Q: The target is TusB, a sulfurtransferase complex subunit from an unclassified Nitrospirota bacterium: MRKVLYILSKGPAPLSDVLLPKEASPGKDISFLLIQDAVSLEQVPGAQTYALVDDVRARNVRTRFPTVSYRDMLRMIFDADAVIAL

The starting binder is a nanobody, numbered sequentially along its chain: QVQLQESGGGLVQAGGSLRLSCAASGTIDRVDVFGWYRQAPGKEREFVATIDLGRSTDYADSVKGRFTISRDNAKNTVYLQMNSLKPEDTAVYYCAVLLFSGTISLYWGQGTQVTVSS

Where do they meet?

A: Mainly along a target helix bearing R71, L74, I77 and F78, and at I7 on a target strand. Nanobody CDR and framework residues gather around F78. All structures and outcomes here come from prediction, not measurement, and real binding may differ.

Q: The binder's L98, in CDR3, rests against target I77 and F78. Tell me if L98→F compromises binding.

A: Yes, predicted binding is compromised, and the variant has no reliable placement. A rigid ring may fit poorly where leucine sits.

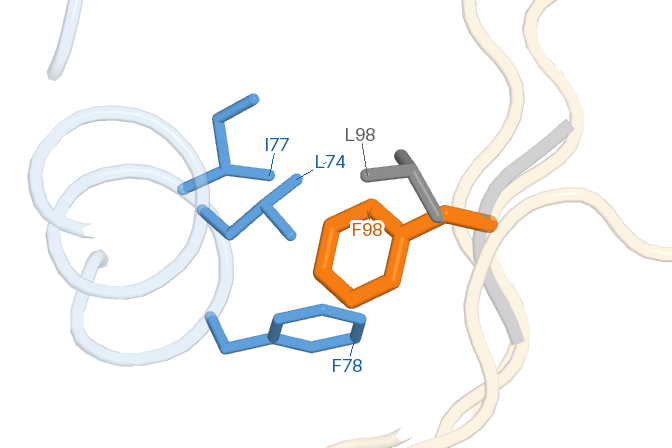
L98→F beside target L74, I77 and F78, with the old side chain gray, the new one orange and target residues blue. Each close-up shows one of several predicted models, with close polar atoms joined by dashes; a bond that most other predictions lack is treated as absent in the text.

Q: In CDR2, D58 lies against target R71 and forms salt bridges with R71 and R75. Does D58→T make the nanobody a weaker binder?

A: Yes, much weaker in the prediction, with its position uncertain. Neutral threonine cannot form salt bridges, which probably explains the loss.

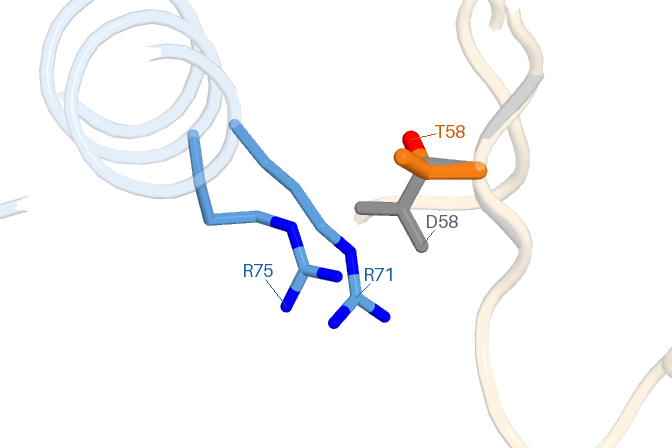
D58→T with target R71 and R75.

Q: T50, also in CDR2, contacts target F78. Is complex formation favoured or disfavoured by T50→S?

A: Strongly disfavoured, by prediction, and no clear arrangement emerges. Serine lacks threonine's methyl group, which may be what meets the ring.

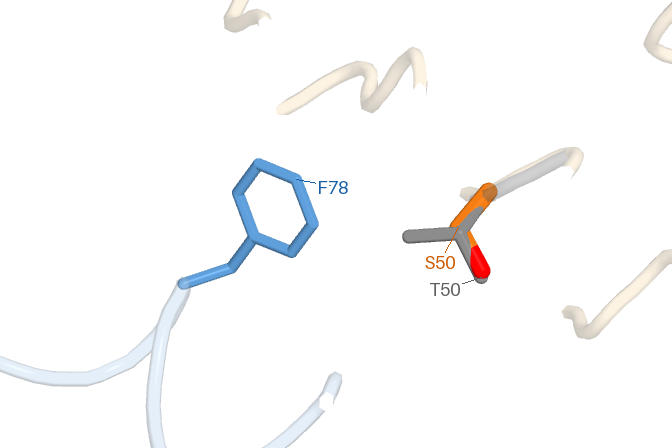
T50→S with target F78.

Q: I104 in CDR3 leans on target I7. Does I104→L tend to improve or spoil binding?

A: It tends to spoil predicted binding, leaving the pose in doubt. Leucine is equally large and nonpolar, so isoleucine's branching near the backbone may matter.

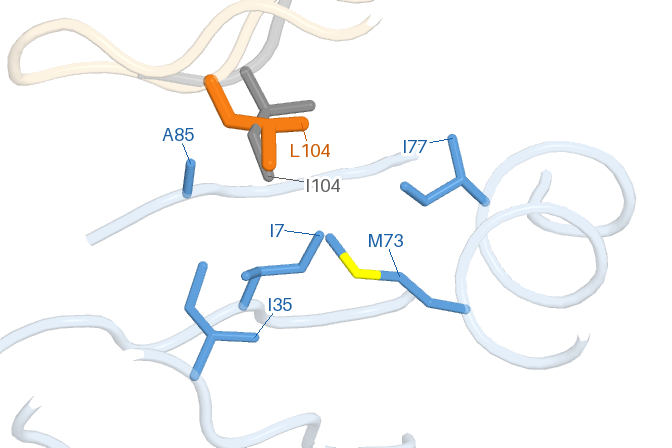
I104→L among target I7, I35, M73, I77 and A85.

Q: F100 in CDR3 only grazes target Y70, M73 and L74. Tell me if F100→I compromises binding.

A: Yes, severely in the model, which cannot place this variant reliably. Such light contacts don't explain so large a loss.

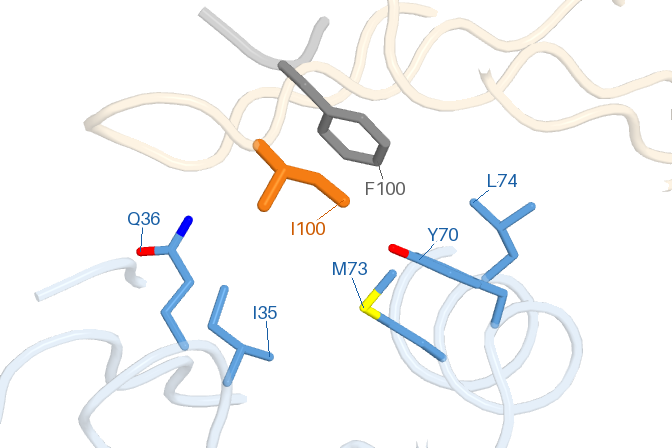
F100→I near target I35, Q36, Y70, M73 and L74.

Q: A96 in CDR3 sits against target F78. Does A96→N weaken binding?

A: Yes, binding is predicted to be weaker, with no settled pose. A polar amide probably suits this greasy surface poorly.

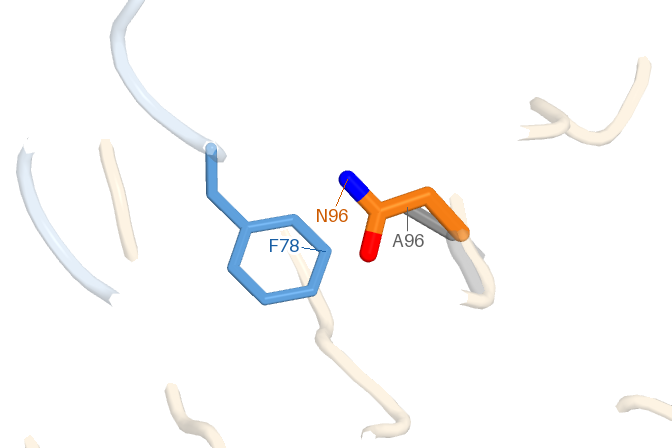
A96→N with target F78.

Q: Back at I104, which contacts target I7, is complex formation favoured or disfavoured by I104→P?

A: The prediction disfavours it and leaves the docking uncertain. Proline has less reach and constrains the backbone, either of which could disturb the contact.

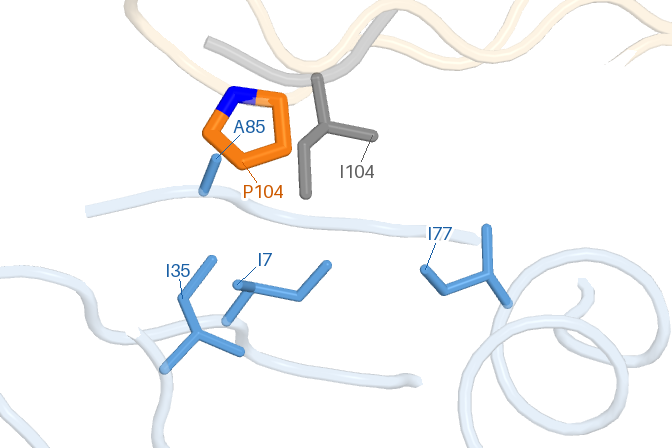
I104→P near target I7, I35, I77 and A85.

Q: Does A96→L, replacing that alanine against target F78, improve or spoil binding?

A: It improves predicted binding, and this variant becomes the running best. The pose shifts, with L96 meeting target L74. Binder V33 leaves L74 and F78 for Y70, and framework F47 gains contact with R71. Framework Y37 picks up L74 but loses a hydrogen bond to D79. A larger nonpolar side chain plausibly fills space against the helix.

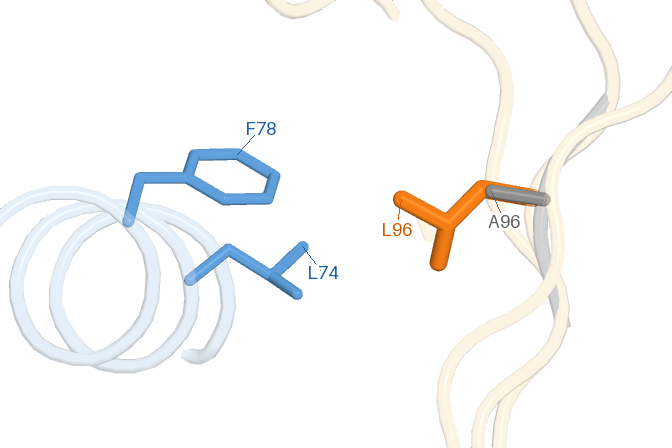
A96→L with target L74 and F78, the old binder overlaid on the new pose.

Q: In this running best, I104 touches target I7 and A85. Tell me if I104→E compromises binding.

A: Yes, predicted binding suffers badly, and no dependable pose remains. Burying a charge among nonpolar side chains is probably costly.

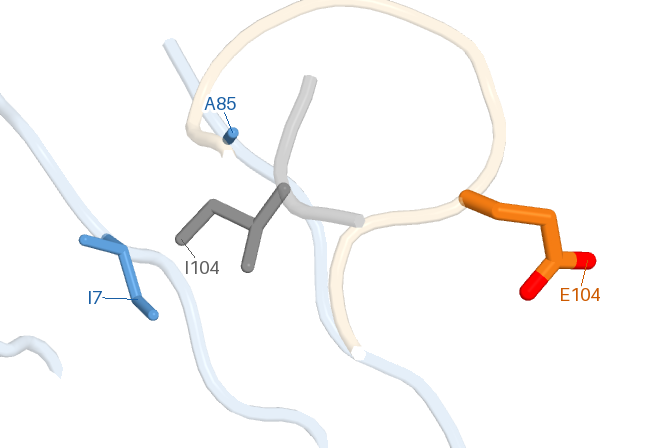
I104→E with target I7 and A85.

Q: V33 in CDR1 now rests on target Y70. Does V33→I make a weaker binder?

A: Yes, far weaker as modelled, with its placement unresolved. There may be no room for the extra carbon.

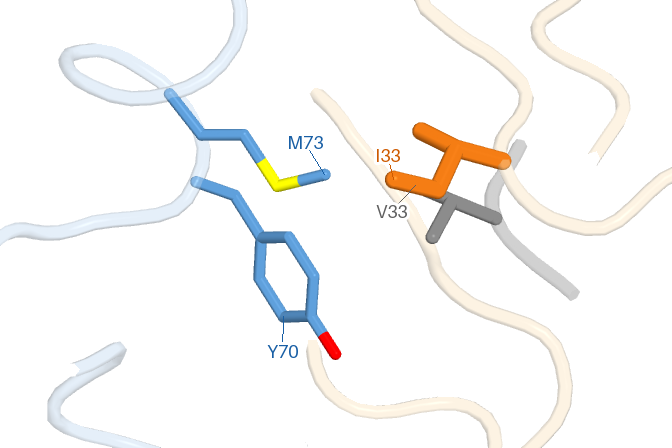
V33→I with target Y70 and M73.

Q: L106 in CDR3 lies against target F78. Is complex formation favoured or disfavoured by L106→H?

A: Favoured in the prediction, so it joins L96 in the running best. H106 keeps the contact with F78. Its ring may pair well with phenylalanine while tolerating water, though the unchanged partner leaves the reason open.

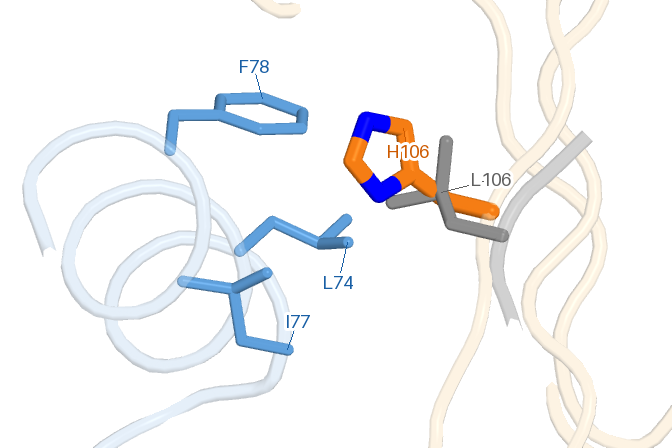
L106→H beside target L74, I77 and F78.

Q: With L96 and H106 in place, I104 still meets target I7. Does I104→P improve or spoil binding here?

A: It spoils predicted binding, this time heavily, and the pose is again unclear. Proline presumably cannot reproduce isoleucine's fit in either setting.

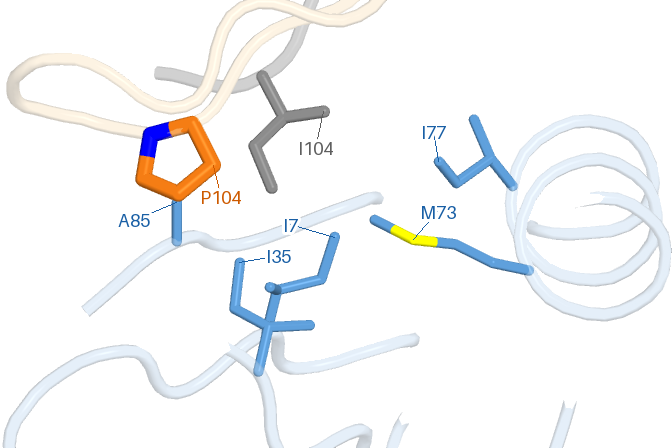
I104→P among target I7, I35, M73, I77 and A85.

Q: F100 now presses against target I35 and M73. Tell me if F100→I compromises binding in this setting.

A: It doesn't; it strengthens predicted binding and enters the running best. I100 only brushes target I35, Q36, Y70 and M73. Elsewhere, binder Y37 loses contact with L74, T50 loses contact with Y70, and D52 loses its hydrogen bond to Y70. These changes don't explain the gain. The same replacement hurt the starting design, so its effect seems to depend on the pose or the other replacements.

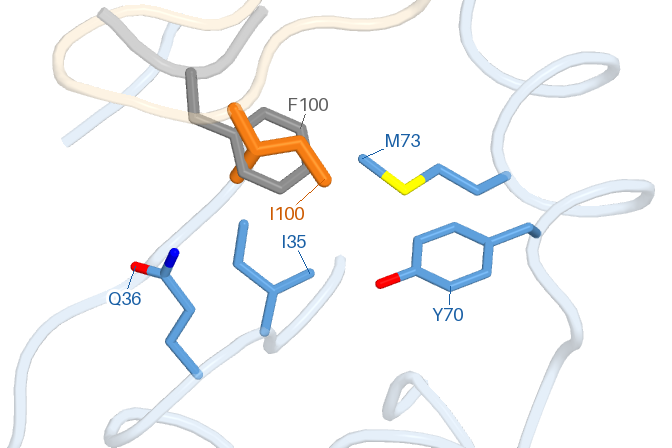
F100→I near target I35, Q36, Y70 and M73.

Q: L96 now contacts both target L74 and F78. Does reverting it with L96→A weaken binding?

A: Yes, the model makes it much weaker and finds no convincing pose. Alanine probably leaves a gap, which supports a continuing need for leucine's bulk.

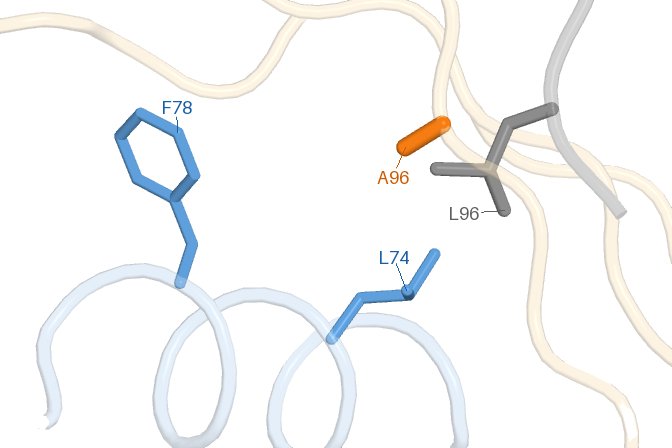
L96→A with target L74 and F78.

Q: D52 in CDR2 rests on target Y70, close to the like charge of target D54. Is complex formation favoured or disfavoured by D52→F?

A: Heavily disfavoured in the prediction, with no trustworthy placement. Removing the repulsion might seem helpful, but a bulky ring may crowd Y70.

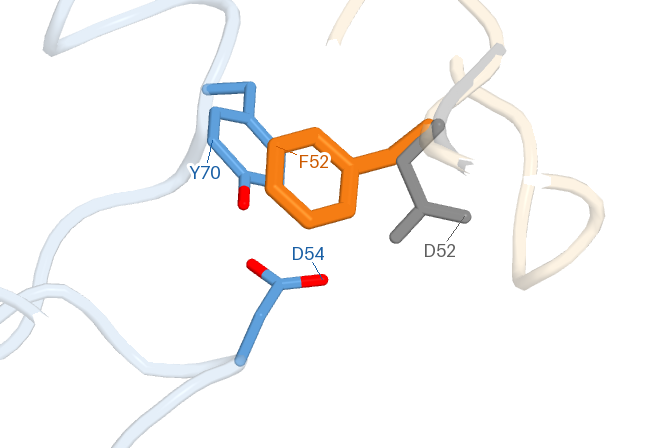
D52→F with target D54 and Y70.

Q: I104 currently touches target I7 and M73. Does I104→E improve or spoil binding in this running best?

A: It greatly spoils predicted binding, and the docking is doubtful. As before, these nonpolar neighbours probably offer a carboxylate nothing to replace the water it sheds.

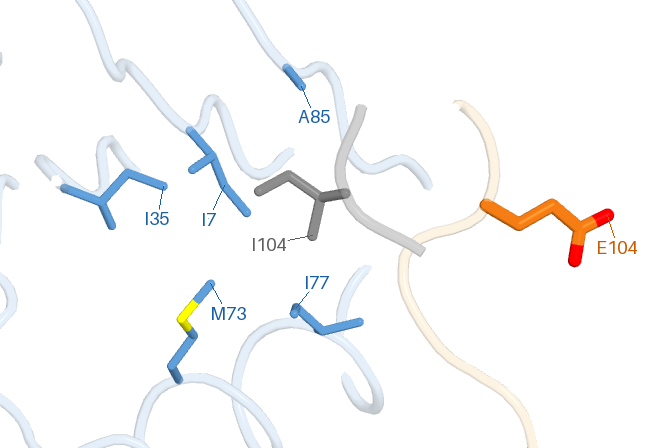
I104→E among target I7, I35, M73, I77 and A85.

Q: D58 now makes only glancing contact with target S69 and R71. Tell me if D58→N compromises binding.

A: Yes, predicted binding is badly compromised. N58 skims S69 alone, while binder S56 gains a hydrogen bond to target D54 and I100 settles against I35. Both replacements tried at 58 remove a negative charge, so attraction to R71 may matter even without a salt bridge.

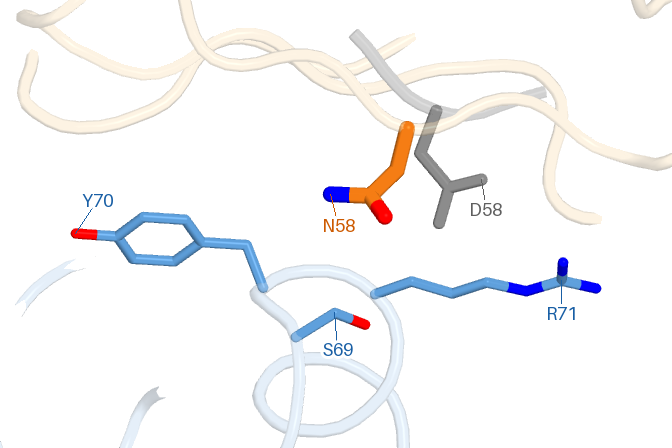
D58→N near target S69, Y70 and R71.

Q: V33 still sits on target Y70. Does V33→A make a weaker binder?

A: Yes, far weaker by prediction, and its position is indeterminate. Since both larger and smaller side chains lose, valine's size seems to match this spot.

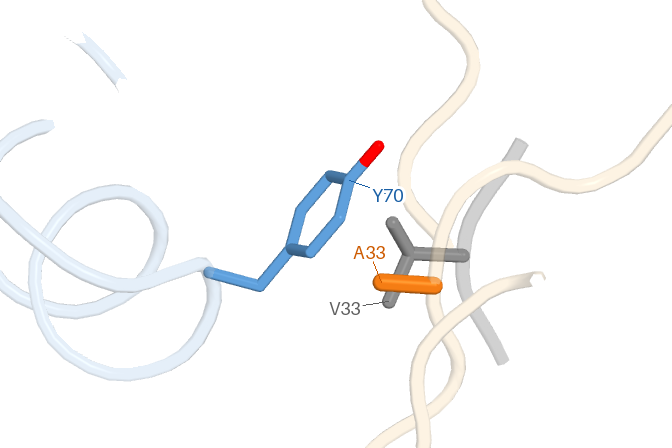
V33→A with target Y70.

Q: Which design is best overall?

A: The one carrying A96→L, L106→H and F100→I. Its predicted binding is far better than the starting design's, although the modelled interface is only moderately certain.

Its sequence is: QVQLQESGGGLVQAGGSLRLSCAASGTIDRVDVFGWYRQAPGKEREFVATIDLGRSTDYADSVKGRFTISRDNAKNTVYLQMNSLKPEDTAVYYCLVLLISGTISHYWGQGTQVTVSS

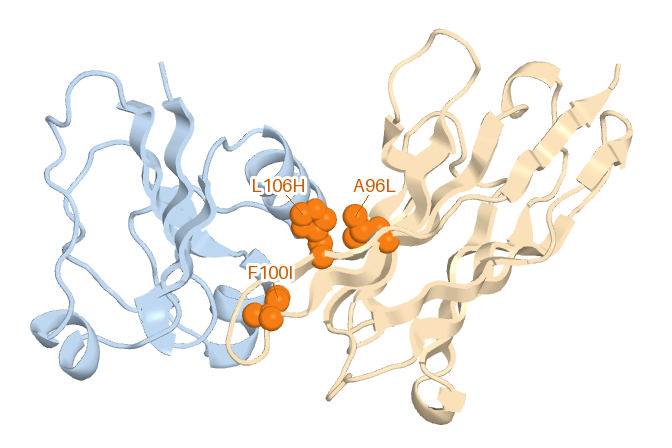
The whole final complex, with the target pale blue, the binder pale orange and side chains that differ from the start as orange spheres.

Q: What does this target want from a binder?

A: The predictions favour nonpolar and aromatic cover for the target helix from Y70 to F78. Binder Y37, H106 and framework W108 surround F78, L96 spans L74 and F78, L98 meets M73 and L74, and F47 lies against R71. Shape appears to count alongside greasiness: leucine suits 96 and 98, valine suits 33 against Y70, and isoleucine suits 104 against I7 and M73. Aspartate is favoured at 58 near R71, and it beats phenylalanine at 52 despite the target's nearby D54. Isoleucine at 100 helps only in the design already carrying L96 and H106.

The predictions argue against neutralising 58, putting alanine or asparagine at 96, resizing 33, or placing phenylalanine at 52 or 98. They also disfavour leucine, proline or glutamate at 104 and, at least in the starting pose, trimming threonine 50 to serine.